# Swapping side chains on an antibody against a glyoxalase-like domain protein

The target is a glyoxalase-like domain protein: MELGNFSVSLSVKDLHASIKFYETLGFRQVSGDVTQNWIVLSNGNARIGLFQGMFEGNMMTFNPKWDEQKNTTAGTDVREIAQALEDAGYTLLQSLQAEGEEGPAYFMVKDLDGNVLLFDQHV

The starting antibody Fv, with each chain numbered sequentially: VH: QVQLVQSGAEVKKPGASVKVSCKGSGYDYPGFAIHWVRQAPGQRLEWIGEIKLSTSITKYNQKFKGRVTLTVDISASTAYMELSSLRSEDTAVYYCARSFLIFGFNIWGQGTLVTVSS VL: DVVMTQSPLSLPVTPGEPASISCRSSQSLLKADTYTFLNWYLQKPGQSPQLLIYGASTRGSGVPDRFSGSGSGTDFTLKISRVEAEDVGVYYCMQNLEAPYTFGQGTKVEIK

Computed backbone of the complex, before any changes:
Amino acid sequence: MELGNFSVSLSVKDLHASIKFYETLGFRQVSGDVTQNWIVLSNGNARIGLFQGMFEGNMMTFNPKWDEQKNTTAGTDVREIAQALEDAGYTLLQSLQAEGEEGPAYFMVKDLDGNVLLFDQHV
Amino acid sequence: QVQLVQSGAEVKKPGASVKVSCKGSGYDYPGFAIHWVRQAPGQRLEWIGEIKLSTSITKYNQKFKGRVTLTVDISASTAYMELSSLRSEDTAVYYCARSFLIFGFNIWGQGTLVTVSS
Amino acid sequence: DVVMTQSPLSLPVTPGEPASISCRSSQSLLKADTYTFLNWYLQKPGQSPQLLIYGASTRGSGVPDRFSGSGSGTDFTLKISRVEAEDVGVYYCMQNLEAPYTFGQGTKVEIK
């Protein structure tokens, strides 16, 4: 099972201060819009999203069928990932949101310790 | 500094359509959705539907029986709600609101009054 | 559809005093034993709604700590520990567990 591109989505109280902190560690912006209170930073294979004022806590974010450069790749479709969790008896936090059997879809789940995972397929 | 700016008030006749715009910025992140909510005079808030901005995945309140279409123009950072076959009971203030994932509607537009009268 | 029922529908208050608003849902809003899909909004006179609480008990960004939410399952409470004059308006609970997302009738809070 291949889950696609990975990043950590961090809630922050002061986006500009947090950007400065992560830039000190060699992170640089690869996407996002600071005027919309979010940014995605990268340092090599490390990818971190910073979000101000949208949620509390942190999330693990997977983008099935994407690589680190957002190229479409072969991999496990998000629908198959959701089904595998449900077949194993886990309840999704947000059920699969899709308009068809292929293409973009997403869902959310918490692990047994309450850590939030977002599976967000764009292709 | 984040804000949603809606188009101005509209007066329509029964049977017509209305298209309300909701302009923001940075609409390209996958976790954001725009919801449309209306409030008829003296009534509670009523959810119309949502559109996930990065993928255009939609979810509709079936009460509107296919009369509503939600769209987004990413390059213009503008979401649209089109409501067709208007009736007098569609007279309401229409709000757009943005959510991030499941975490409530934390940014609201100023509202657009739509009046449907003969 | 999930029916949301608020009480009271009208709540006259004295500044400095506590206030409490109840909300009931026709089905449980708790999912996966971990998250409760219940939100509170305030609509001040002449304004758009604003988020107060999401997840039954989590304050939205910038919301004063005098606001607190509690409850799980089907019974929820919004508390204002010390009401201020700026807190007047209509308070709505909303469920976002399943579409169509639905609001309560509203509770009008006003200075008596």
């Amino acid at each position: 099972m291949e889950l696609g591109n990975f990043s950590v989505s961090l809630s922050v109280k002061d986006l500009h201060a947090s950007i400065k902190f992560y830039e000190t560690l060699g992170f640089r912006q690869v996407s996002g819009d600071v005027t919309q209170n979010w940014i995605v930073l990268s340092n090599g294979n490390a990818r971190i999203g910073l979000f101000q004022g949208m949620f509390e806590g942190n999330m693990m974010t997977f983008n099935p069928k994407w690589d680190e450069q957002k190229n479409t790749t072969a991999g496990t479709d998000v629908r198959e990932i959701a089904q595998a969790l449900e077949d194993a008896g886990y309840t999704l936090l947000q059920s699969l949101q899709a308009e068809g059997e292929e293409g973009p879809a997403y869902f959310m789940v918490k692990d047994l310790d309450g850590n939030v995972l977002l599976f967000d397929q764009h292709v | 500094q984040v804000q949603l700016v809606q188009s101005g008030a509209e007066v329509k006749k029964p049977g017509a359509s209305v298209k309300v715009s909701c302009k923001g910025s940075g609409y390209d992140y996958p976790g954001f959705a725009i919801h449309w909510v209306r409030q008829a005079p003296g009534q509670r808030l009523e959810w119309i539907g949502e559109i996930k901005l990065s993928t255009s995945i939609t979810k509709y309140n079936q009460k509107f029986k296919g009369r509503v279409t939600l769209t987004v123009d990413i390059s213009a950072s503008t979401a649209y709600m089109e409501l067709s076959s208007l009736r007098s009971e569609d007279t309401a203030v229409y709000y757009c609101a943005r959510s991030f994932l499941i975490f409530g509607f934390n940014i609201w537009g100023q509202g657009t009054l739509v009046t449907v009268s003969s | 559809d999930v029916v949301m029922t608020q009480s009271p529908l009208s709540l006259p208050v004295t500044p400095g005093e506590p206030a409490s608003i109840s909300c009931r849902s026709s089905q449980s809003l708790l999912k996966a034993d971990t998250y409760t899909f219940l939100n509170w909004y305030l609509q001040k006179p002449g304004q758009s709604p604003q988020l107060l609480i999401y997840g039954a008990s989590t304050r939205g960004s910038g919301v004063p700590d005098r606001f607190s939410g509690s409850g799980s399952g089907t019974d929820f409470t919004l508390k204002i520990s010390r009401v201020e004059a700026e807190d007047v308006g209509v308070y709505y609970c909303m469920q976002n567990l399943e579409a169509p997302y639905t609001f309560g009738q509203g509770t009008k809070v006003e200075i008596k």

All structures here are computed, so every effect on binding is a prediction rather than a measurement.

## 1. Heavy-chain G26F

Would heavy-chain G26F tighten or loosen the grip on the target?

Result: Neither, in the prediction. Glycine grazes target D33, Q36 and W38, while phenylalanine finds no lasting partner. Heavy-chain Y27 gains contact with target W38, but heavy-chain K52 loses its salt bridge to target D120, and heavy-chain I57 leaves target P104. The parent sequence, our best so far, stands.

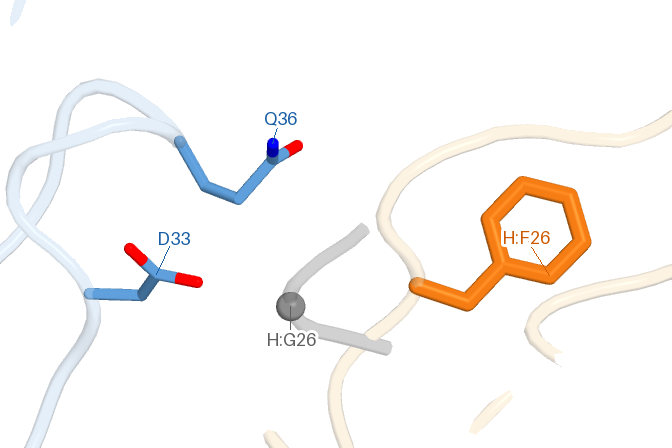
Heavy-chain G26F, with the old side chain in gray, the new one in orange, and target D33 and Q36 in blue. Only one of the repeated predictions is pictured each time, with dashes for its possible hydrogen bonds; the text follows the consensus of the predictions, so the two can differ.

## 2. Heavy-chain G26I and light-chain R59T

How do heavy-chain G26I and light-chain R59T affect the thermodynamic favourability of binding?

Result: It is predicted to stay about level. Neither new side chain holds on to the target. Heavy-chain Y27 picks up contacts with target D33 and W38, including a hydrogen bond to the aspartate, without evident benefit. Both swaps are dropped.

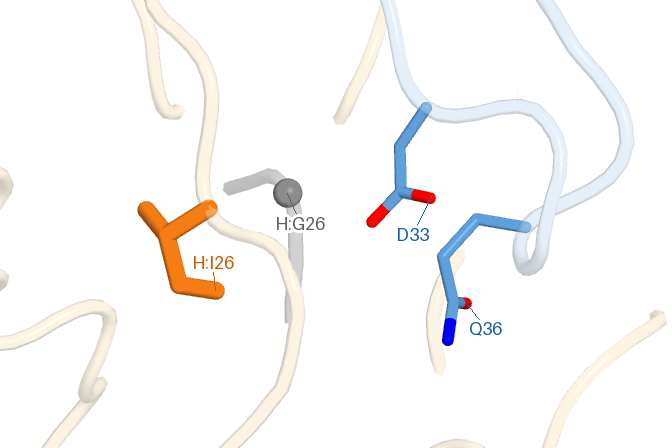
Heavy-chain G26I beside target D33 and Q36.

## 3. Heavy-chain F103Y

How does heavy-chain F103Y alter the way the binder recognises the target?

Result: Predicted recognition improves. In the CDR-H3 loop, both rings rest against target F55, so the contacts do not explain the gain. Tyrosine's hydroxyl may simply fill the space better. The swap joins the parent sequence.

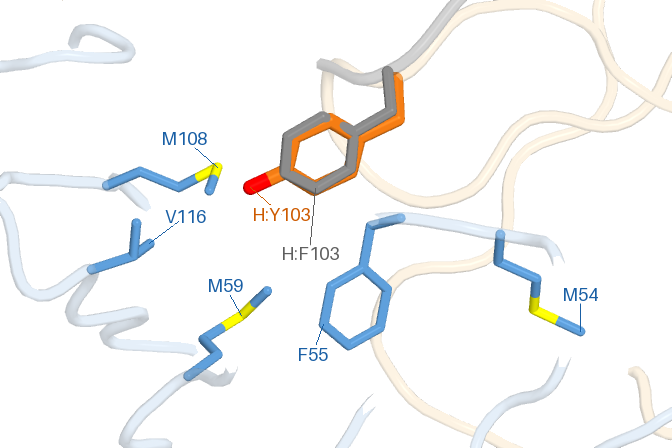
Heavy-chain F103Y among target M54, F55, M59, M108 and V116.

## 4. Heavy-chain T55A

Does heavy-chain T55A weaken the interaction with the target?

Result: No, the modelled interaction is essentially unaffected. This CDR-H2 threonine meets target P104 and H122, and alanine reaches only the proline. Heavy-chain I57 shifts from target P104 to A98, and light-chain K31 leaves target L93. Threonine stays, though its extra reach seems dispensable.

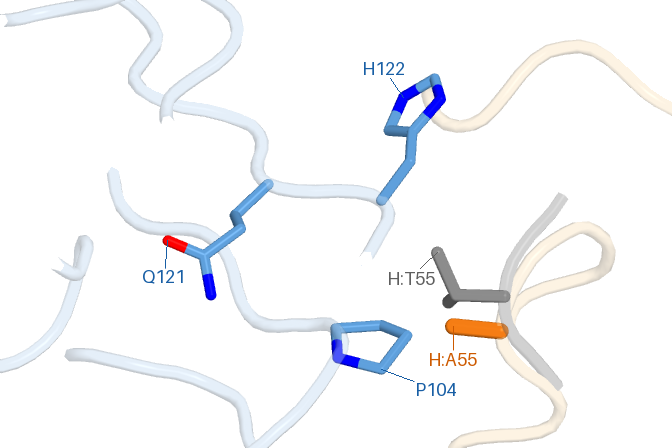
Heavy-chain T55A with target P104, Q121 and H122.

## 5. Light-chain S61G

Light-chain S61G would impair recognition of the target. True?

Result: Not true; predicted recognition stays steady. The CDR-L2 serine sits against target G53, which glycine only brushes. Heavy-chain N106 also loses its hydrogen bond to that residue's backbone, suggesting that neither contact matters much. Serine is retained.

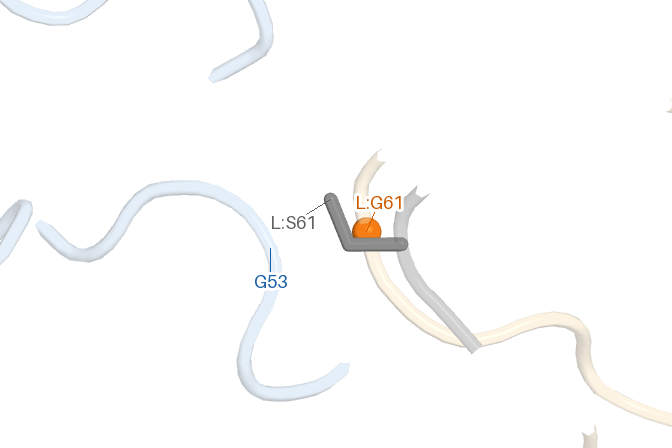
Light-chain S61G next to target G53.

## 6. Heavy-chain I102L

Would heavy-chain I102L tighten or loosen the grip?

Result: Loosen it, the prediction says. Isoleucine in CDR-H3 nestles against target L93, Q94 and M108. Leucine misses Q94, and the salt bridge from heavy-chain K52 to target D120 disappears too. These side chains are the same size, so the position of the branch probably matters. Isoleucine stays.

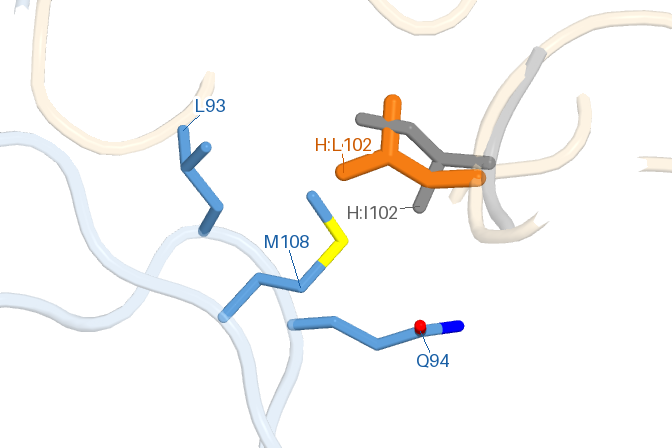
Heavy-chain I102L with target L93, Q94 and M108.

## 7. Heavy-chain G26N

How is the favourability of binding affected by heavy-chain G26N?

Result: As computed, it hardly moves. Where glycine skims target W38, asparagine hydrogen-bonds to target D33 and the G32 backbone. Light-chain Y54 also meets target F55. The new bonds may only repay the cost of shedding water, and the swap is not kept.

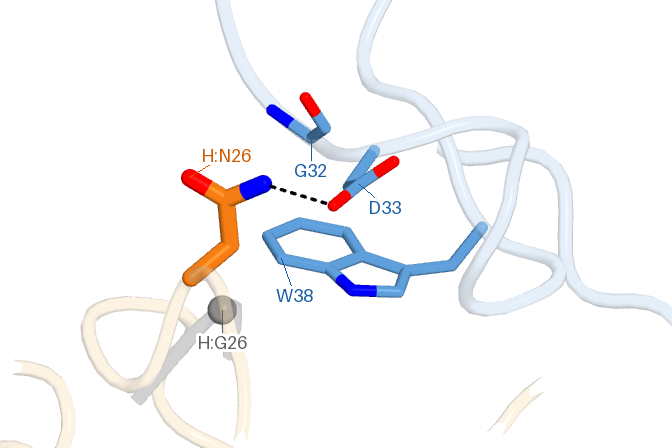
Heavy-chain G26N near target G32, D33 and W38.

## 8. Heavy-chain Y103I

What does heavy-chain Y103I do to recognition?

Result: Predicted recognition worsens. Isoleucine touches target F55 just as tyrosine does, so no lost partner accounts for the drop. A broad aromatic ring plausibly covers this hydrophobic surface better than a short, branched chain. The parent sequence keeps tyrosine.

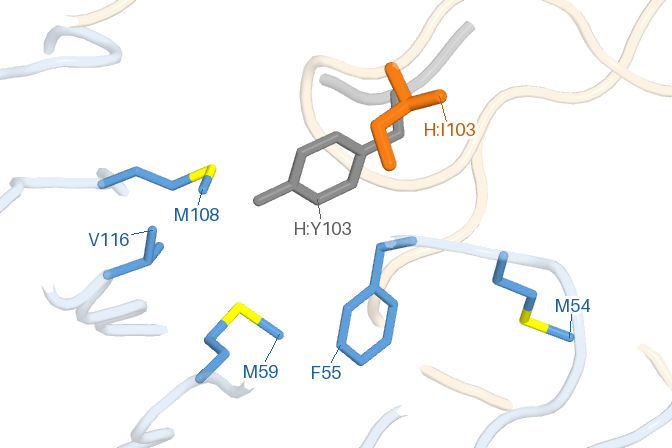
Heavy-chain Y103I among target M54, F55, M59, M108 and V116.

## 9. Heavy-chain N106D and light-chain S61N

Do heavy-chain N106D and light-chain S61N weaken the interaction?

Result: No, it is expected to remain much the same. Heavy-chain position 106 trades a hydrogen bond to the target G53 backbone for a faint touch on M54. The light-chain asparagine keeps serine's contact with target G53 and hydrogen-bonds to Q52, while contacts around target Q36 rearrange. Gains and losses may cancel, and neither swap is kept.

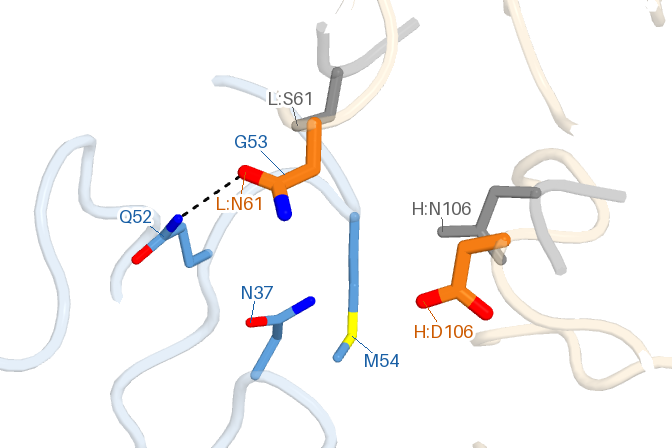
Light-chain S61N and heavy-chain N106D with target N37, Q52, G53 and M54.

## 10. Heavy-chain P30D

Heavy-chain P30D would impair recognition. True?

Result: Not true; recognition is predicted to improve. Proline in CDR-H1 merely leans on target H122, whereas aspartate hydrogen-bonds to both H122 and N63. Those bonds may outweigh repulsion from the nearby, likewise negative target D120. Elsewhere, heavy-chain I57 gains target A105, and heavy-chain N106 loses its bond to target G53. The swap is carried forward.

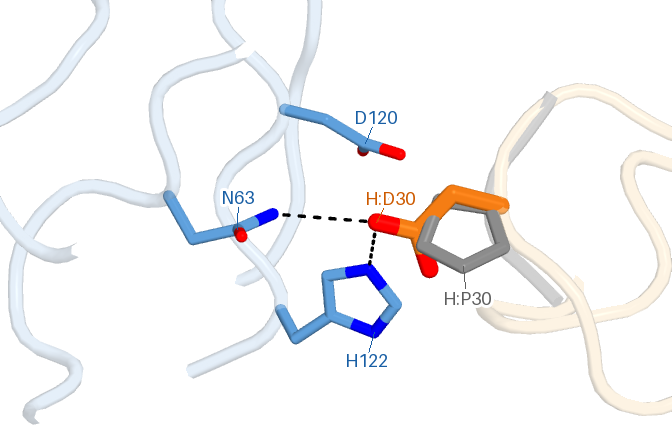
Heavy-chain P30D with target N63, D120 and H122.

## 11. Light-chain F37T

Would light-chain F37T tighten or loosen the grip?

Result: Loosen it, by a large predicted margin. The CDR-L1 phenylalanine presses against target L93, while threonine makes no stable contact. Light-chain K31 also loses hydrogen bonds to target S95 and the L92 backbone. Light-chain A32 now touches target L93, but its methyl group is presumably a poor substitute for a ring. Phenylalanine stays.

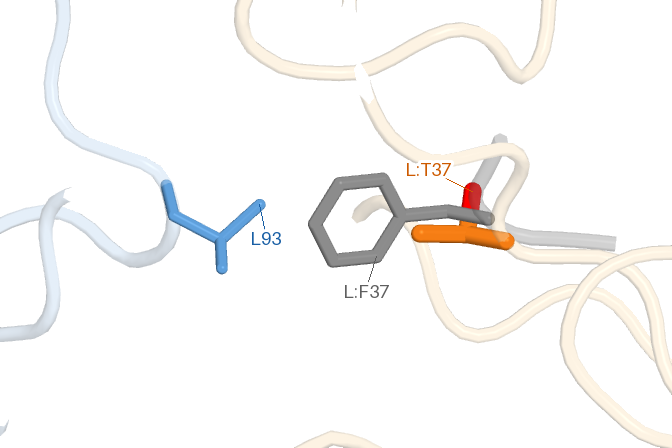
Light-chain F37T beside target L93.

## 12. Heavy-chain Y29F

How does heavy-chain Y29F affect the favourability of binding?

Result: It is predicted to be unaffected. Either CDR-H1 ring lies against target W38 and F51, suggesting that the hydroxyl adds little. Heavy-chain D30 loses its bond to target N63 at no apparent cost. The parent sequence is unchanged.

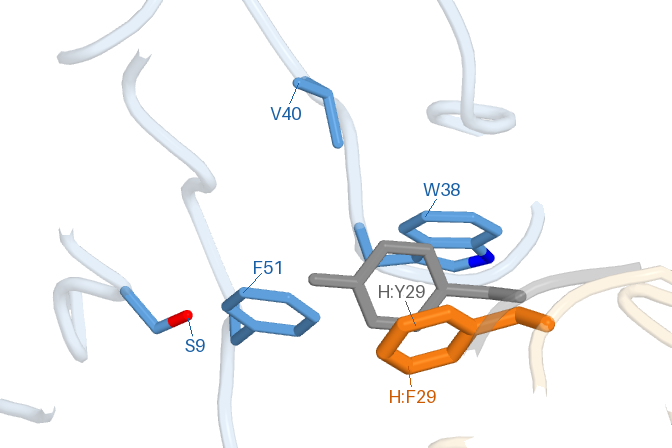
Heavy-chain Y29F with target S9, W38, V40 and F51.

## 13. Heavy-chain N106Q

How does heavy-chain N106Q alter recognition?

Result: Modelled recognition improves. In the current parent sequence, this CDR-H3 asparagine only grazes target G53 and M54. Glutamine hydrogen-bonds to the M54 backbone, probably because its extra methylene brings the amide within comfortable reach. The swap is kept.

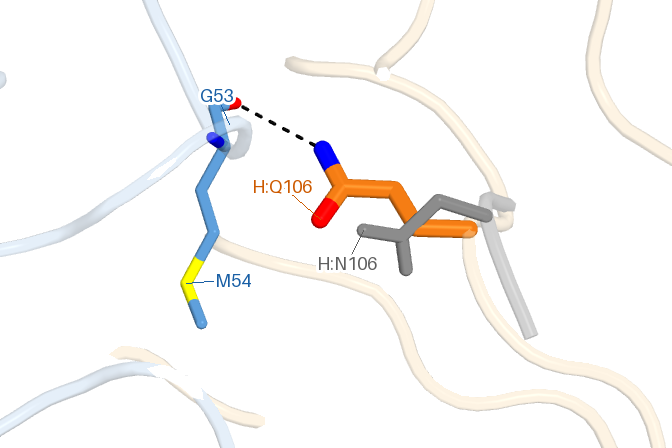
Heavy-chain N106Q beside target G53 and M54.

## 14. Heavy-chain A33L and Y103W

Do heavy-chain A33L and Y103W weaken the interaction?

Result: No, the predicted interaction tightens. Tryptophan keeps tyrosine's contact with target F55 and extends across M59, M108 and V116. Leucine brushes target Y106, where alanine has no steady partner, and light-chain K31 loses a bond to the target L92 backbone. Wider hydrophobic coverage is a plausible explanation, but this design cannot separate the swaps. Both enter the parent sequence.

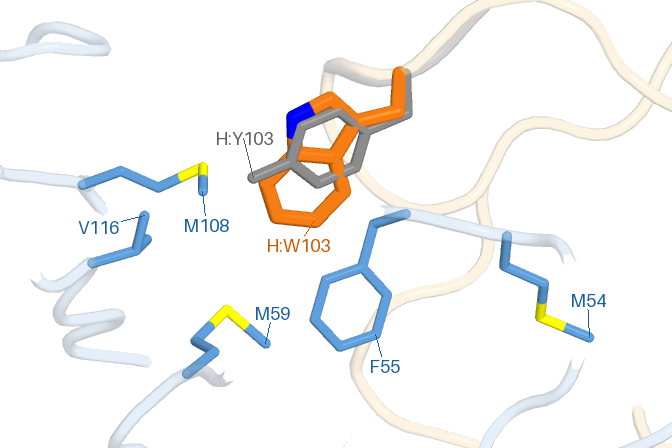
Heavy-chain Y103W among target M54, F55, M59, M108 and V116.

## 15. Heavy-chain D28M

Heavy-chain D28M would impair recognition. True?

Result: Not true; computed recognition holds steady. Aspartate and methionine alike only skim target W38, so this CDR-H1 position seems peripheral. New contacts from heavy-chain S25 to target Q36 and heavy-chain Y27 to target W38 bring no clear gain. Aspartate stays.

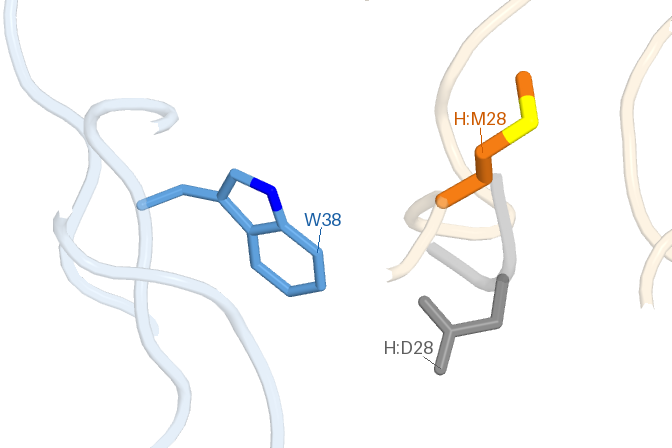
Heavy-chain D28M near target W38.

## 16. Heavy-chain S54T

Would heavy-chain S54T tighten or loosen the grip?

Result: Likely neither, as modelled. Serine in CDR-H2 lightly touches target D120 and H122. Threonine hydrogen-bonds to that histidine, but heavy-chain D30 stops doing so, which looks like an even trade. The swap is set aside.

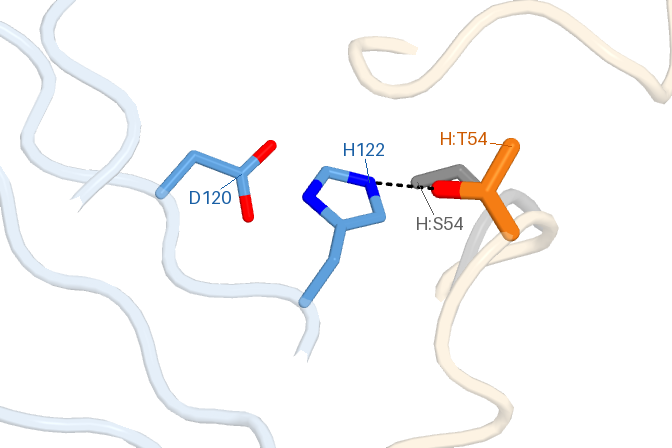
Heavy-chain S54T with target D120 and H122.

## 17. Heavy-chain K52Y

How is the favourability of binding affected by heavy-chain K52Y?

Result: It is predicted to stay about the same. Tyrosine preserves the CDR-H2 lysine's contact with target Y106 and replaces its salt bridge to D120 with a hydrogen bond and packing. Heavy-chain D30 regains target N63 and D120, and heavy-chain I57 meets target Q97. These contacts may offset the lost charge pairing. Lysine is retained.

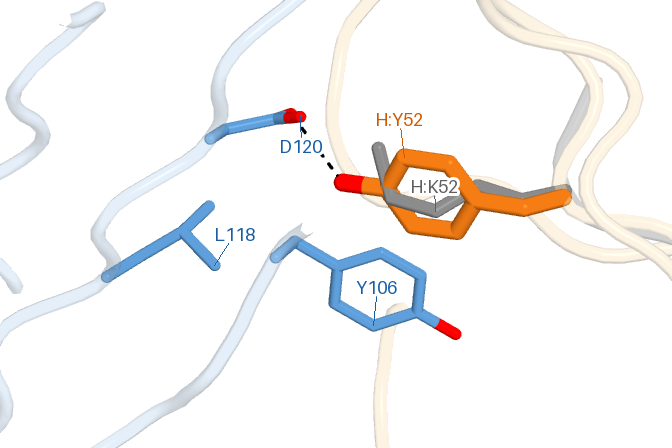
Heavy-chain K52Y with target Y106, L118 and D120.

## What this target wants from a binder

Design 14 is the best overall, with far better predicted binding than the start. It carries heavy-chain P30D, A33L, F103W and N106Q.

Its sequence: VH: QVQLVQSGAEVKKPGASVKVSCKGSGYDYDGFLIHWVRQAPGQRLEWIGEIKLSTSITKYNQKFKGRVTLTVDISASTAYMELSSLRSEDTAVYYCARSFLIWGFQIWGQGTLVTVSS VL: DVVMTQSPLSLPVTPGEPASISCRSSQSLLKADTYTFLNWYLQKPGQSPQLLIYGASTRGSGVPDRFSGSGSGTDFTLKISRVEAEDVGVYYCMQNLEAPYTFGQGTKVEIK

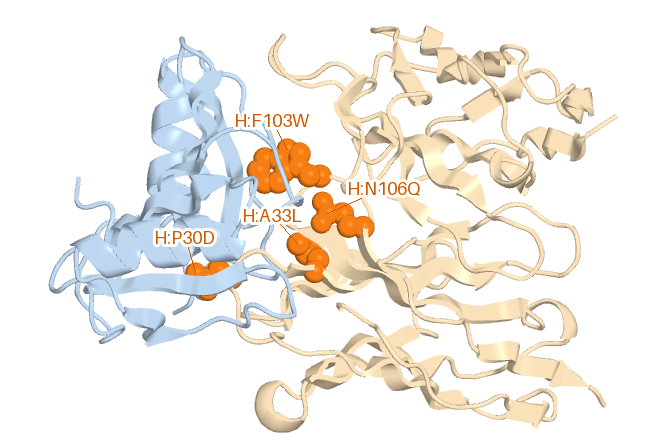
The final complex, with the target in pale blue, the binder in pale orange and side chains that differ from the start as orange spheres.

The predictions favour a closely fitted hydrophobic centre. Heavy-chain F100, L101, I102 and W103 cover a target patch that includes F55, M59, L93 and M108, although the first two are never varied. Heavy-chain position 103 does best with a large aromatic: tyrosine beats phenylalanine and isoleucine, and tryptophan paired with heavy-chain L33 does better still. Around target L93, the preference is for isoleucine at heavy-chain 102 and phenylalanine at light-chain 37.

Around that centre, the predictions favour polar side chains that reach a partner: aspartate at heavy-chain 30 for target H122, and glutamine at heavy-chain 106 for the target M54 backbone. Heavy-chain 29 accepts tyrosine or phenylalanine, and heavy-chain 52 lysine or tyrosine. The swaps tried at heavy-chain 26, 28, 54 and 55 and light-chain 61 change little, even when they add hydrogen bonds.

What the predictions disfavour is shrinking or reshaping the central hydrophobic side chains. They argue against leucine at heavy-chain 102, isoleucine at heavy-chain 103 and, above all, trading the ring at light-chain 37 for a small polar residue such as threonine.